Designing an antibody against a NIPSNAP domain-containing protein

How can an antibody cover a largely helical surface where acidic and basic side chains mingle with nonpolar ones? Covering a charge strips away its water, a cost that new interactions must repay. That is the problem posed by this site on a NIPSNAP domain-containing protein from Actinomycetota. All structures and binding effects here are computed, not measured.

Target sequence: MILEVRTYRLKPGTSGEFLRVMREESVPLLERAGLRVVDFGRSLVAEDGHEEAYLIRAFGSLEEHERQEREFYGSEAWLTGPREAIVSRIESYHTIVMEASEEAVKALGQR

Starting antibody Fv: VH: QITLKESGPTLVKPTQTLTLTCTVSGFSLLLYYVHWIRQPPGKALEWLGVISRLGRTDYNAAFMSRLTITKDNSKNQVVLTMNNMDPVDTATYYCARFDELFLVPLYWGQGTLVTVSS VL: DIQMTQSPSSLSASVGDRVTITCKASQDSYGPVAWYQQKPGKAPKLLIYDIKNRATGVPDRFSGSGYGTDFTFTISSLQPEDIATYFCQQSSLTTVTFGQGTKLEIK

Numbering is sequential along each chain. Antibody residues are marked heavy or light, and all others belong to the target. Each mutant is made from and compared with the reference, the best design so far.

1. What does heavy R53H do to predicted affinity? Result: It reduces it. In CDR-H2, heavy Arg53 forms a salt bridge with Glu69 and a hydrogen bond with His65. Histidine keeps only the packing against Glu66, and heavy Leu54 loses its backbone hydrogen bond to that residue. Arginine's reach and charge seem to outweigh the cost of lying near Arg6.

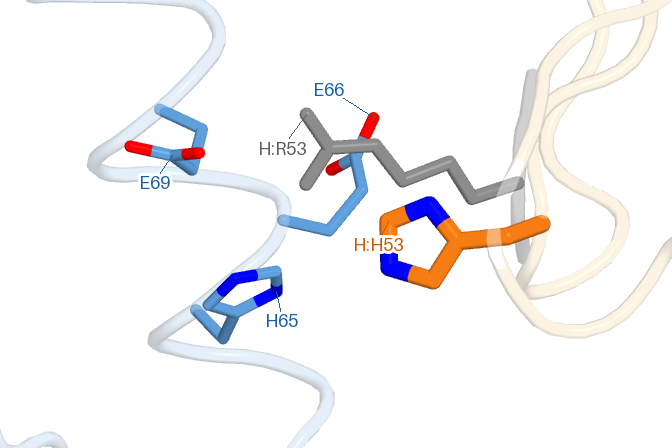
Heavy R53H beside His65, Glu66 and Glu69, with the old side chain gray, the new one orange and target residues blue. The close-ups each come from a single predicted structure, whose polar contacts are dashed; the text counts only contacts that most of the models share.

2. Is heavy R53Y + heavy D99P predicted to be a poorer binder than the reference? Result: Yes, far poorer. The mutant cannot be placed reliably. Besides removing the arginine, it removes heavy Asp99 of CDR-H3, which hydrogen-bonds to Tyr93 and rests against it. Proline may also distort the loop.

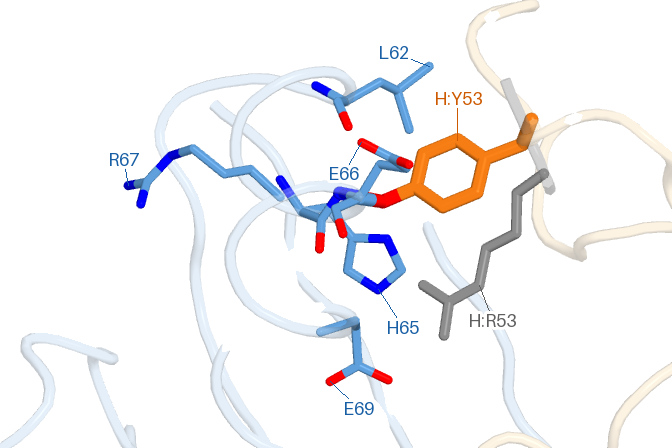
Heavy R53Y with target Leu62, His65, Glu66, Arg67 and Glu69.

3. Is modelled binding stronger or weaker with heavy Y33M + light N53S? Result: Weaker. Heavy Tyr33 grazes Glu66 and Arg70, whereas methionine finds no lasting partner. Light Asn53 brushes Glu84 and Ser88, and serine only the latter. Elsewhere, light Lys52 gains a salt bridge with Glu84 and light Leu93 meets Tyr73, so the contacts do not readily explain the decline.

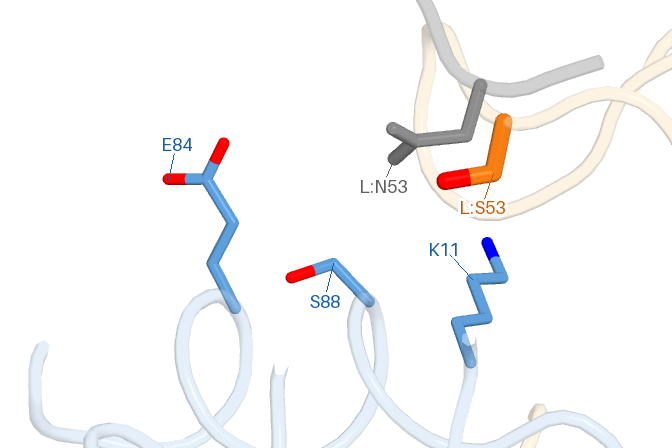
Light N53S with target Lys11, Glu84 and Ser88.

4. Does heavy F102Q hurt predicted binding? Result: Yes, binding suffers. Heavy Phe102 in CDR-H3 lies against Val87 and Ile90. Glutamine keeps the Val87 contact and the backbone hydrogen bond to Arg83 but loses Ile90. A polar amide probably suits this nonpolar patch less well, and a new salt bridge from light Lys52 to Glu84 does not compensate.

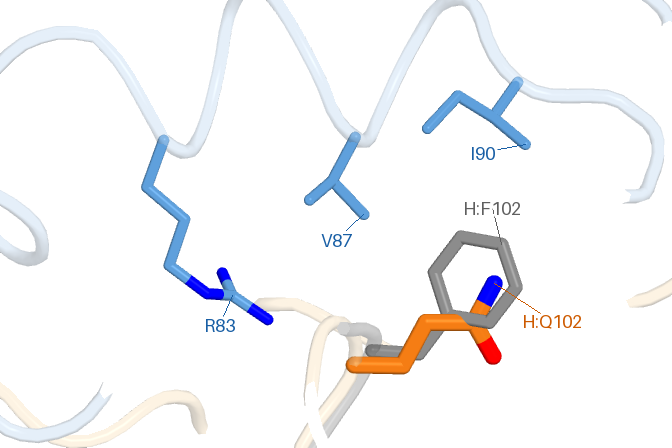
Heavy F102Q with target Arg83, Val87 and Ile90.

5. What does heavy L31E + light Y30L do to computed affinity? Result: It reduces it sharply. No dependable pose emerges. In the reference, heavy Leu31 skims Thr95 and Val97, while light Tyr30 leans on Glu76 and Thr80. Either a charge beside valine or the loss of the broad ring could be responsible.

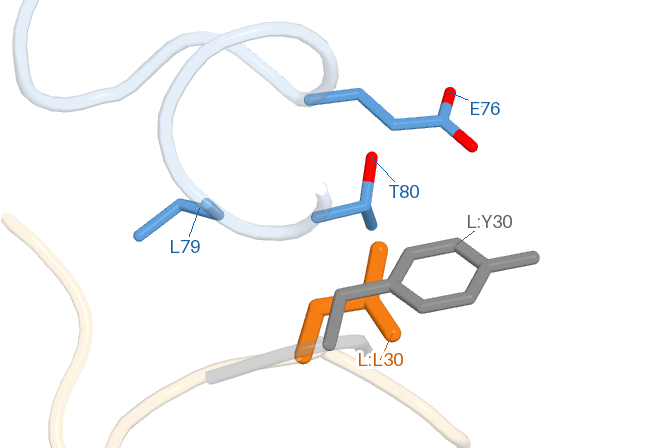
Light Y30L, overlaid on the reference pose, with target Glu76, Leu79 and Thr80.

6. Is heavy D99G + light P32L expected to bind more poorly than the reference? Result: Yes, more poorly. Glycine gives up the hydrogen bond and close packing with Tyr93, while the CDR-L1 change trades contact with Arg83 for Leu79. Neighbors gain packing against Tyr73, Tyr93 and Leu79, but heavy Leu54 leaves Leu62. This mutant alone cannot separate the two changes.

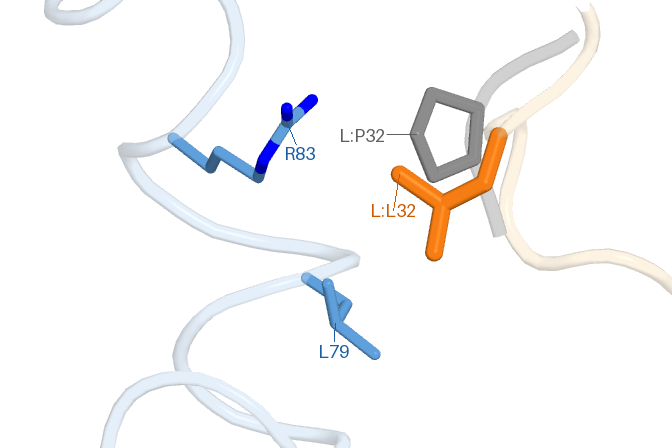
Light P32L with target Leu79 and Arg83.

7. Which word fits the predicted binding of heavy L103I, stronger or weaker? Result: Neither; it is about equal. Heavy Leu103 sits loosely by Leu79 and Arg83, as does isoleucine, which also grazes Tyr73. Heavy Leu101 gains packing against Val87, and heavy Phe102 against Tyr93, without clear benefit. The starting design remains the reference.

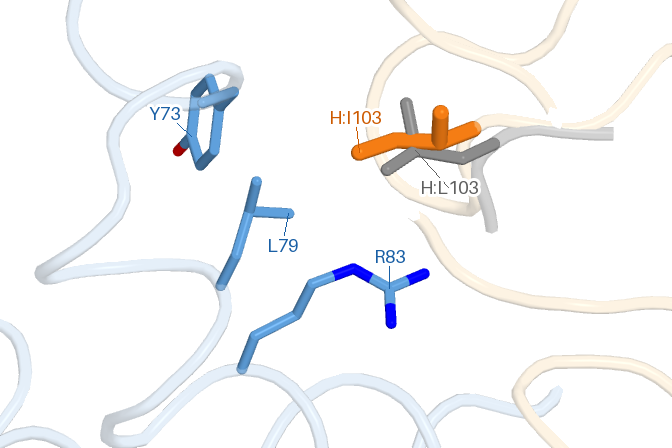
Heavy L103I with target Tyr73, Leu79 and Arg83.

8. Does heavy R53N + light L93W harm modelled binding? Result: Yes, severely. The mutant's placement is uncertain. Asparagine cannot reproduce arginine's salt bridge with Glu69, and tryptophan may be too bulky where light Leu93 of CDR-L3 meets Arg70.

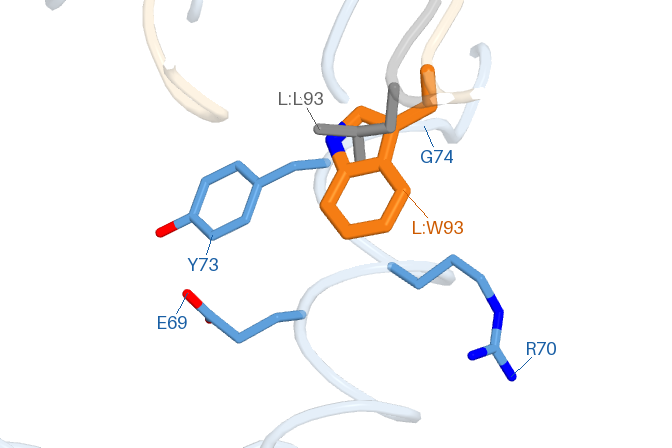
Light L93W with target Glu69, Arg70, Tyr73 and Gly74.

9. How does heavy D99Q + heavy F102V affect predicted affinity? Result: It lowers it greatly. With no trustworthy pose, the reasons are tentative. Glutamine may be too long to copy aspartate's hydrogen bond with Tyr93, and valine too small to span Val87 and Ile90.

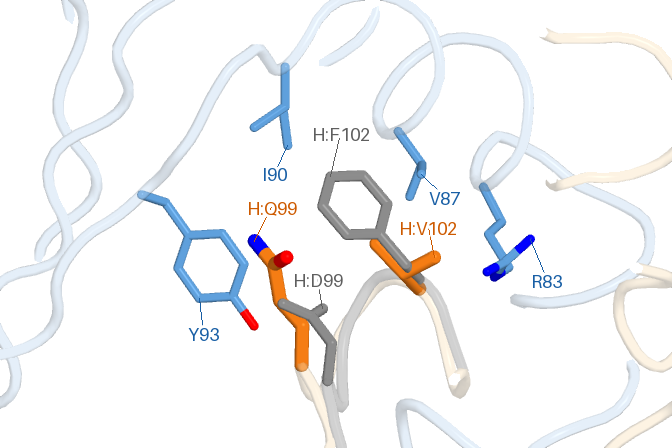
Heavy D99Q + heavy F102V with target Arg83, Val87, Ile90 and Tyr93.

10. Is heavy Y33E + heavy L101V computed to be a poorer binder than the reference? Result: No, a better one. In CDR-H1, glutamate turns a glancing contact with Arg70 into a salt bridge. Valine keeps the Tyr93 packing and the backbone hydrogen bond to Arg83, exchanging Tyr73 for Val87. Nearby, heavy Glu100 now pairs with Arg6, heavy Phe102 reaches Tyr93 and heavy Leu103 settles against Arg83. Charge pairing plausibly helps, although neither change is tested alone. This mutant becomes the reference.

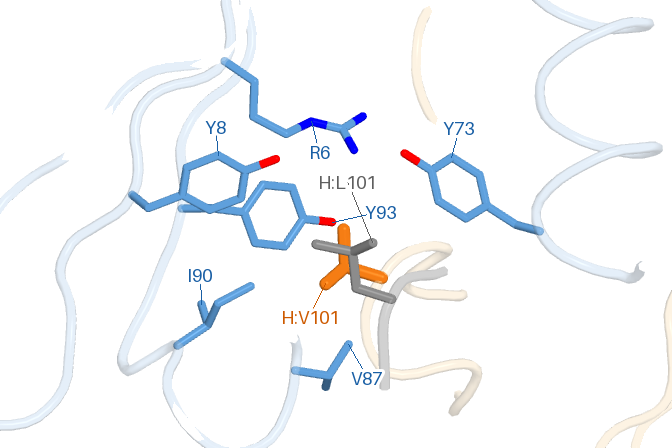
Heavy L101V with target Arg6, Tyr8, Tyr73, Val87, Ile90 and Tyr93.

11. Is binding predicted to be stronger or weaker with heavy R97I + light Y49F? Result: Much weaker. No convincing complex is found. Phenylalanine lacks the hydroxyl of light Tyr49, a framework residue that hydrogen-bonds to Lys11. Heavy Arg97 has no stable target contact but may support the shape of CDR-H3.

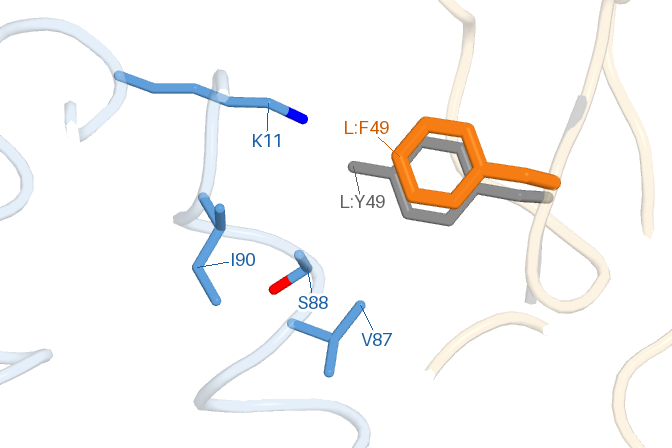
Light Y49F, overlaid on the reference pose, with target Lys11, Val87, Ser88 and Ile90.

12. Is light D50R + light T56N expected to hurt binding? Result: Yes, badly. Light Asp50 in CDR-L2 forms a salt bridge with Arg83, whereas light Thr56 has no regular partner in the reference. The mutant's pose is unresolved, but replacing attraction with repulsion beside Arg83 is a plausible cause.

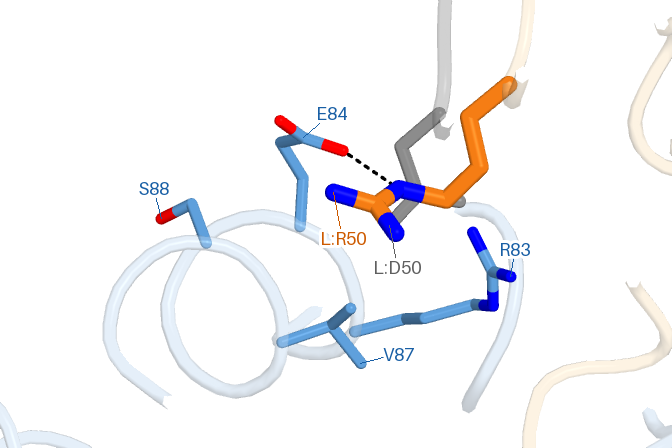
Light D50R with target Arg83, Glu84, Val87 and Ser88.

13. What does light P32L alone do to modelled affinity? Result: It raises it. Leucine again packs against Leu79 in place of proline's contact with Arg83. This nonpolar pairing apparently outweighs the loss of backbone hydrogen bonds from heavy Arg53 and heavy Leu54 to Glu66. It also points to heavy D99G as the liability in mutant 6, although the background differs. The change is carried forward.

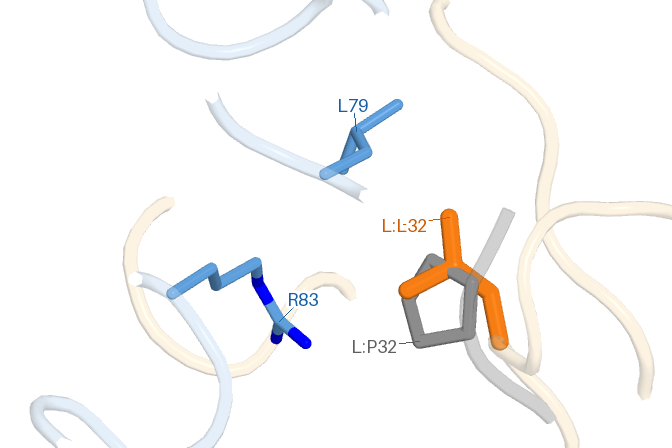
Light P32L with target Leu79 and Arg83.

14. Is heavy L54Y predicted to be a poorer binder than the reference? Result: Yes, poorer. Like leucine, tyrosine lies against Glu63 and Glu66, and it restores a backbone hydrogen bond to Glu66. However, heavy Arg56 loses its salt bridge with that glutamate, perhaps because the larger ring rearranges CDR-H2.

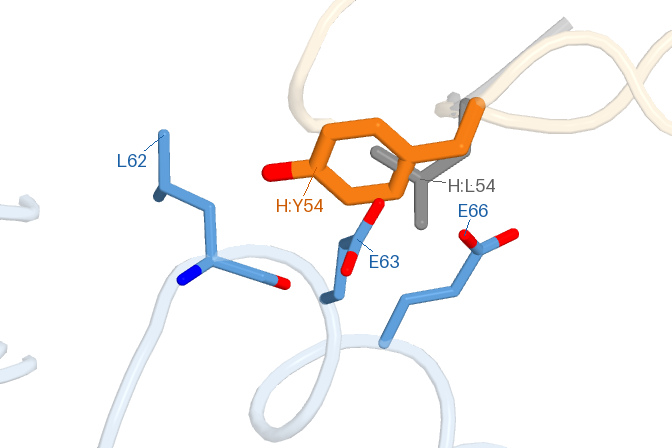
Heavy L54Y with target Leu62, Glu63 and Glu66.

15. Does heavy E100I + heavy V101L make computed binding stronger or weaker? Result: Stronger. Heavy Glu100 pairs with Arg6 but also lies near the like-charged Glu69. Isoleucine gives up both the attraction and the repulsion and packs against Tyr73. The restored leucine trades Val87 for Tyr73 while keeping Tyr93 and Arg83, and heavy Arg53 gains packing against His65. Better coverage of Tyr73 may explain the joint gain, and both changes enter the reference.

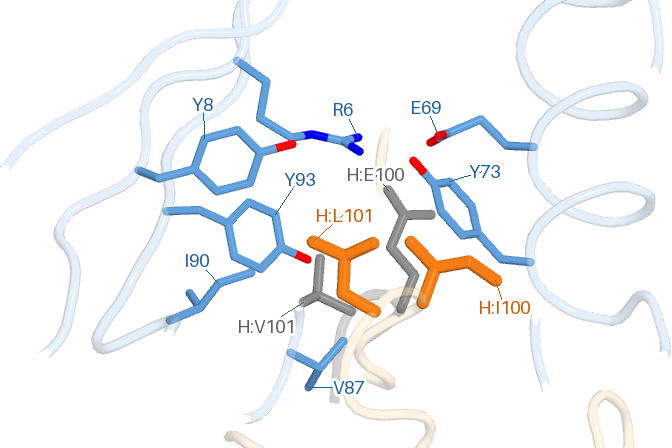
Heavy E100I + heavy V101L with target Arg6, Tyr8, Glu69, Tyr73, Val87, Ile90 and Tyr93.

16. Does heavy R56Y + light G31N hurt predicted binding? Result: No, it is essentially neutral. Tyrosine removes a positive charge near Arg70, but neither new residue engages the target steadily. Heavy Ile100 gains packing against Glu69 and Arg70, and light Leu93 a backbone hydrogen bond to Arg70. Meanwhile heavy Phe102 loses its bond to Arg83, and light Tyr30 leaves Leu79. These shifts seem to cancel, and the reference stands.

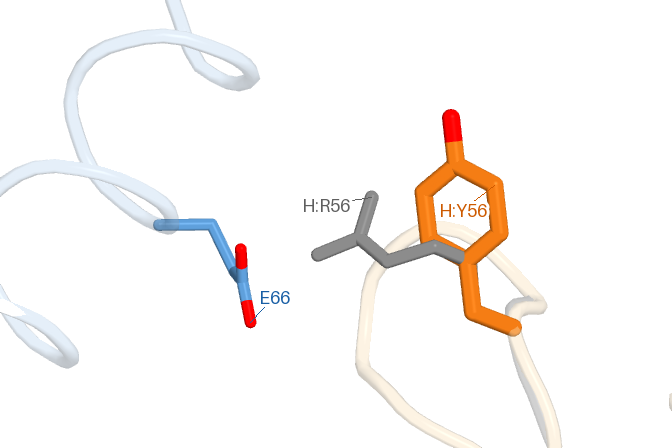
Heavy R56Y with target Glu66.

17. What does heavy D99S + heavy L101H do to expected affinity? Result: It reduces it greatly. Serine keeps the hydrogen bond with Tyr93 but not the packing. Histidine retains leucine's contacts and adds a hydrogen bond to Arg6, while heavy Arg53 and heavy Leu103 lose packing against His65 and Arg83, respectively. Burying a polar ring may be costly, but the contacts only partly explain so large a drop.

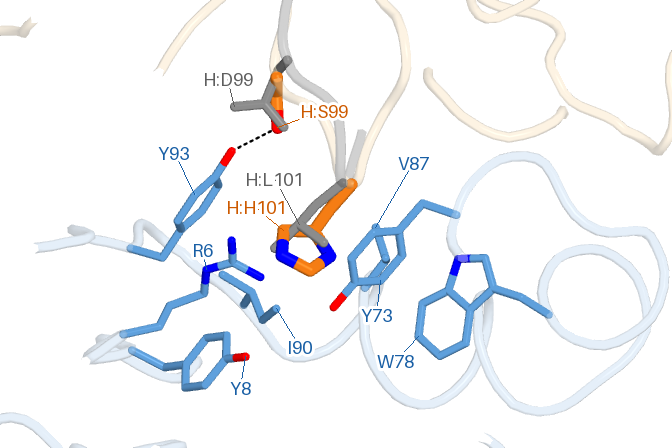
Heavy D99S + heavy L101H with target Arg6, Tyr8, Tyr73, Trp78, Val87, Ile90 and Tyr93.

The best design is mutant 15, which differs from the start by heavy Y33E + heavy E100I + light P32L. It is predicted to bind far better than the starting antibody, and its interface is modelled with confidence.

Final sequence: VH: QITLKESGPTLVKPTQTLTLTCTVSGFSLLLYEVHWIRQPPGKALEWLGVISRLGRTDYNAAFMSRLTITKDNSKNQVVLTMNNMDPVDTATYYCARFDILFLVPLYWGQGTLVTVSS VL: DIQMTQSPSSLSASVGDRVTITCKASQDSYGLVAWYQQKPGKAPKLLIYDIKNRATGVPDRFSGSGYGTDFTFTISSLQPEDIATYFCQQSSLTTVTFGQGTKLEIK

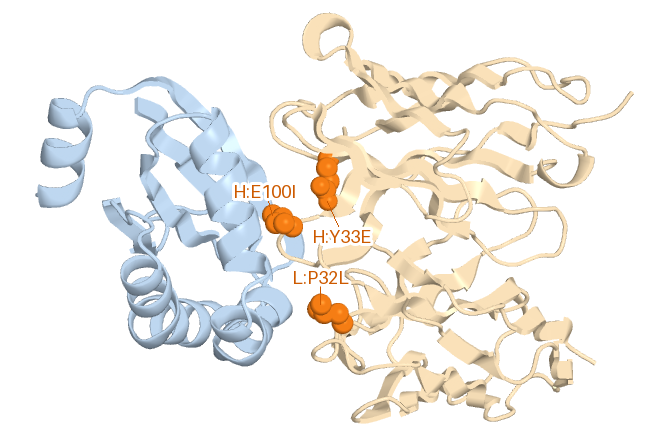
The final complex, with the target pale blue, the antibody pale orange and side chains that differ from the start as orange spheres.

Against this target, the predictions favor a nonpolar CDR-H3 core: heavy Ile100 and heavy Leu101 on Tyr73, and the ring of heavy Phe102 across Val87, Ile90 and Tyr93. They also favor leucine at light position 32, the only gain traced to a single change, although its Leu79 contact is not evident in the final model.

Around that core they favor matched polar partners: heavy Glu33 for Arg70, light Asp50 for Arg83, heavy Asp99 for Tyr93, light Tyr49 for Lys11, and the long heavy Arg53 along His65 and Glu66. Single changes argue against histidine at heavy 53, tyrosine at heavy 54 and glutamine at heavy 102. Paired changes suggest, less directly, avoiding a positive charge beside Arg83, any of the tested replacements for heavy Asp99, and a polar side chain at heavy 101.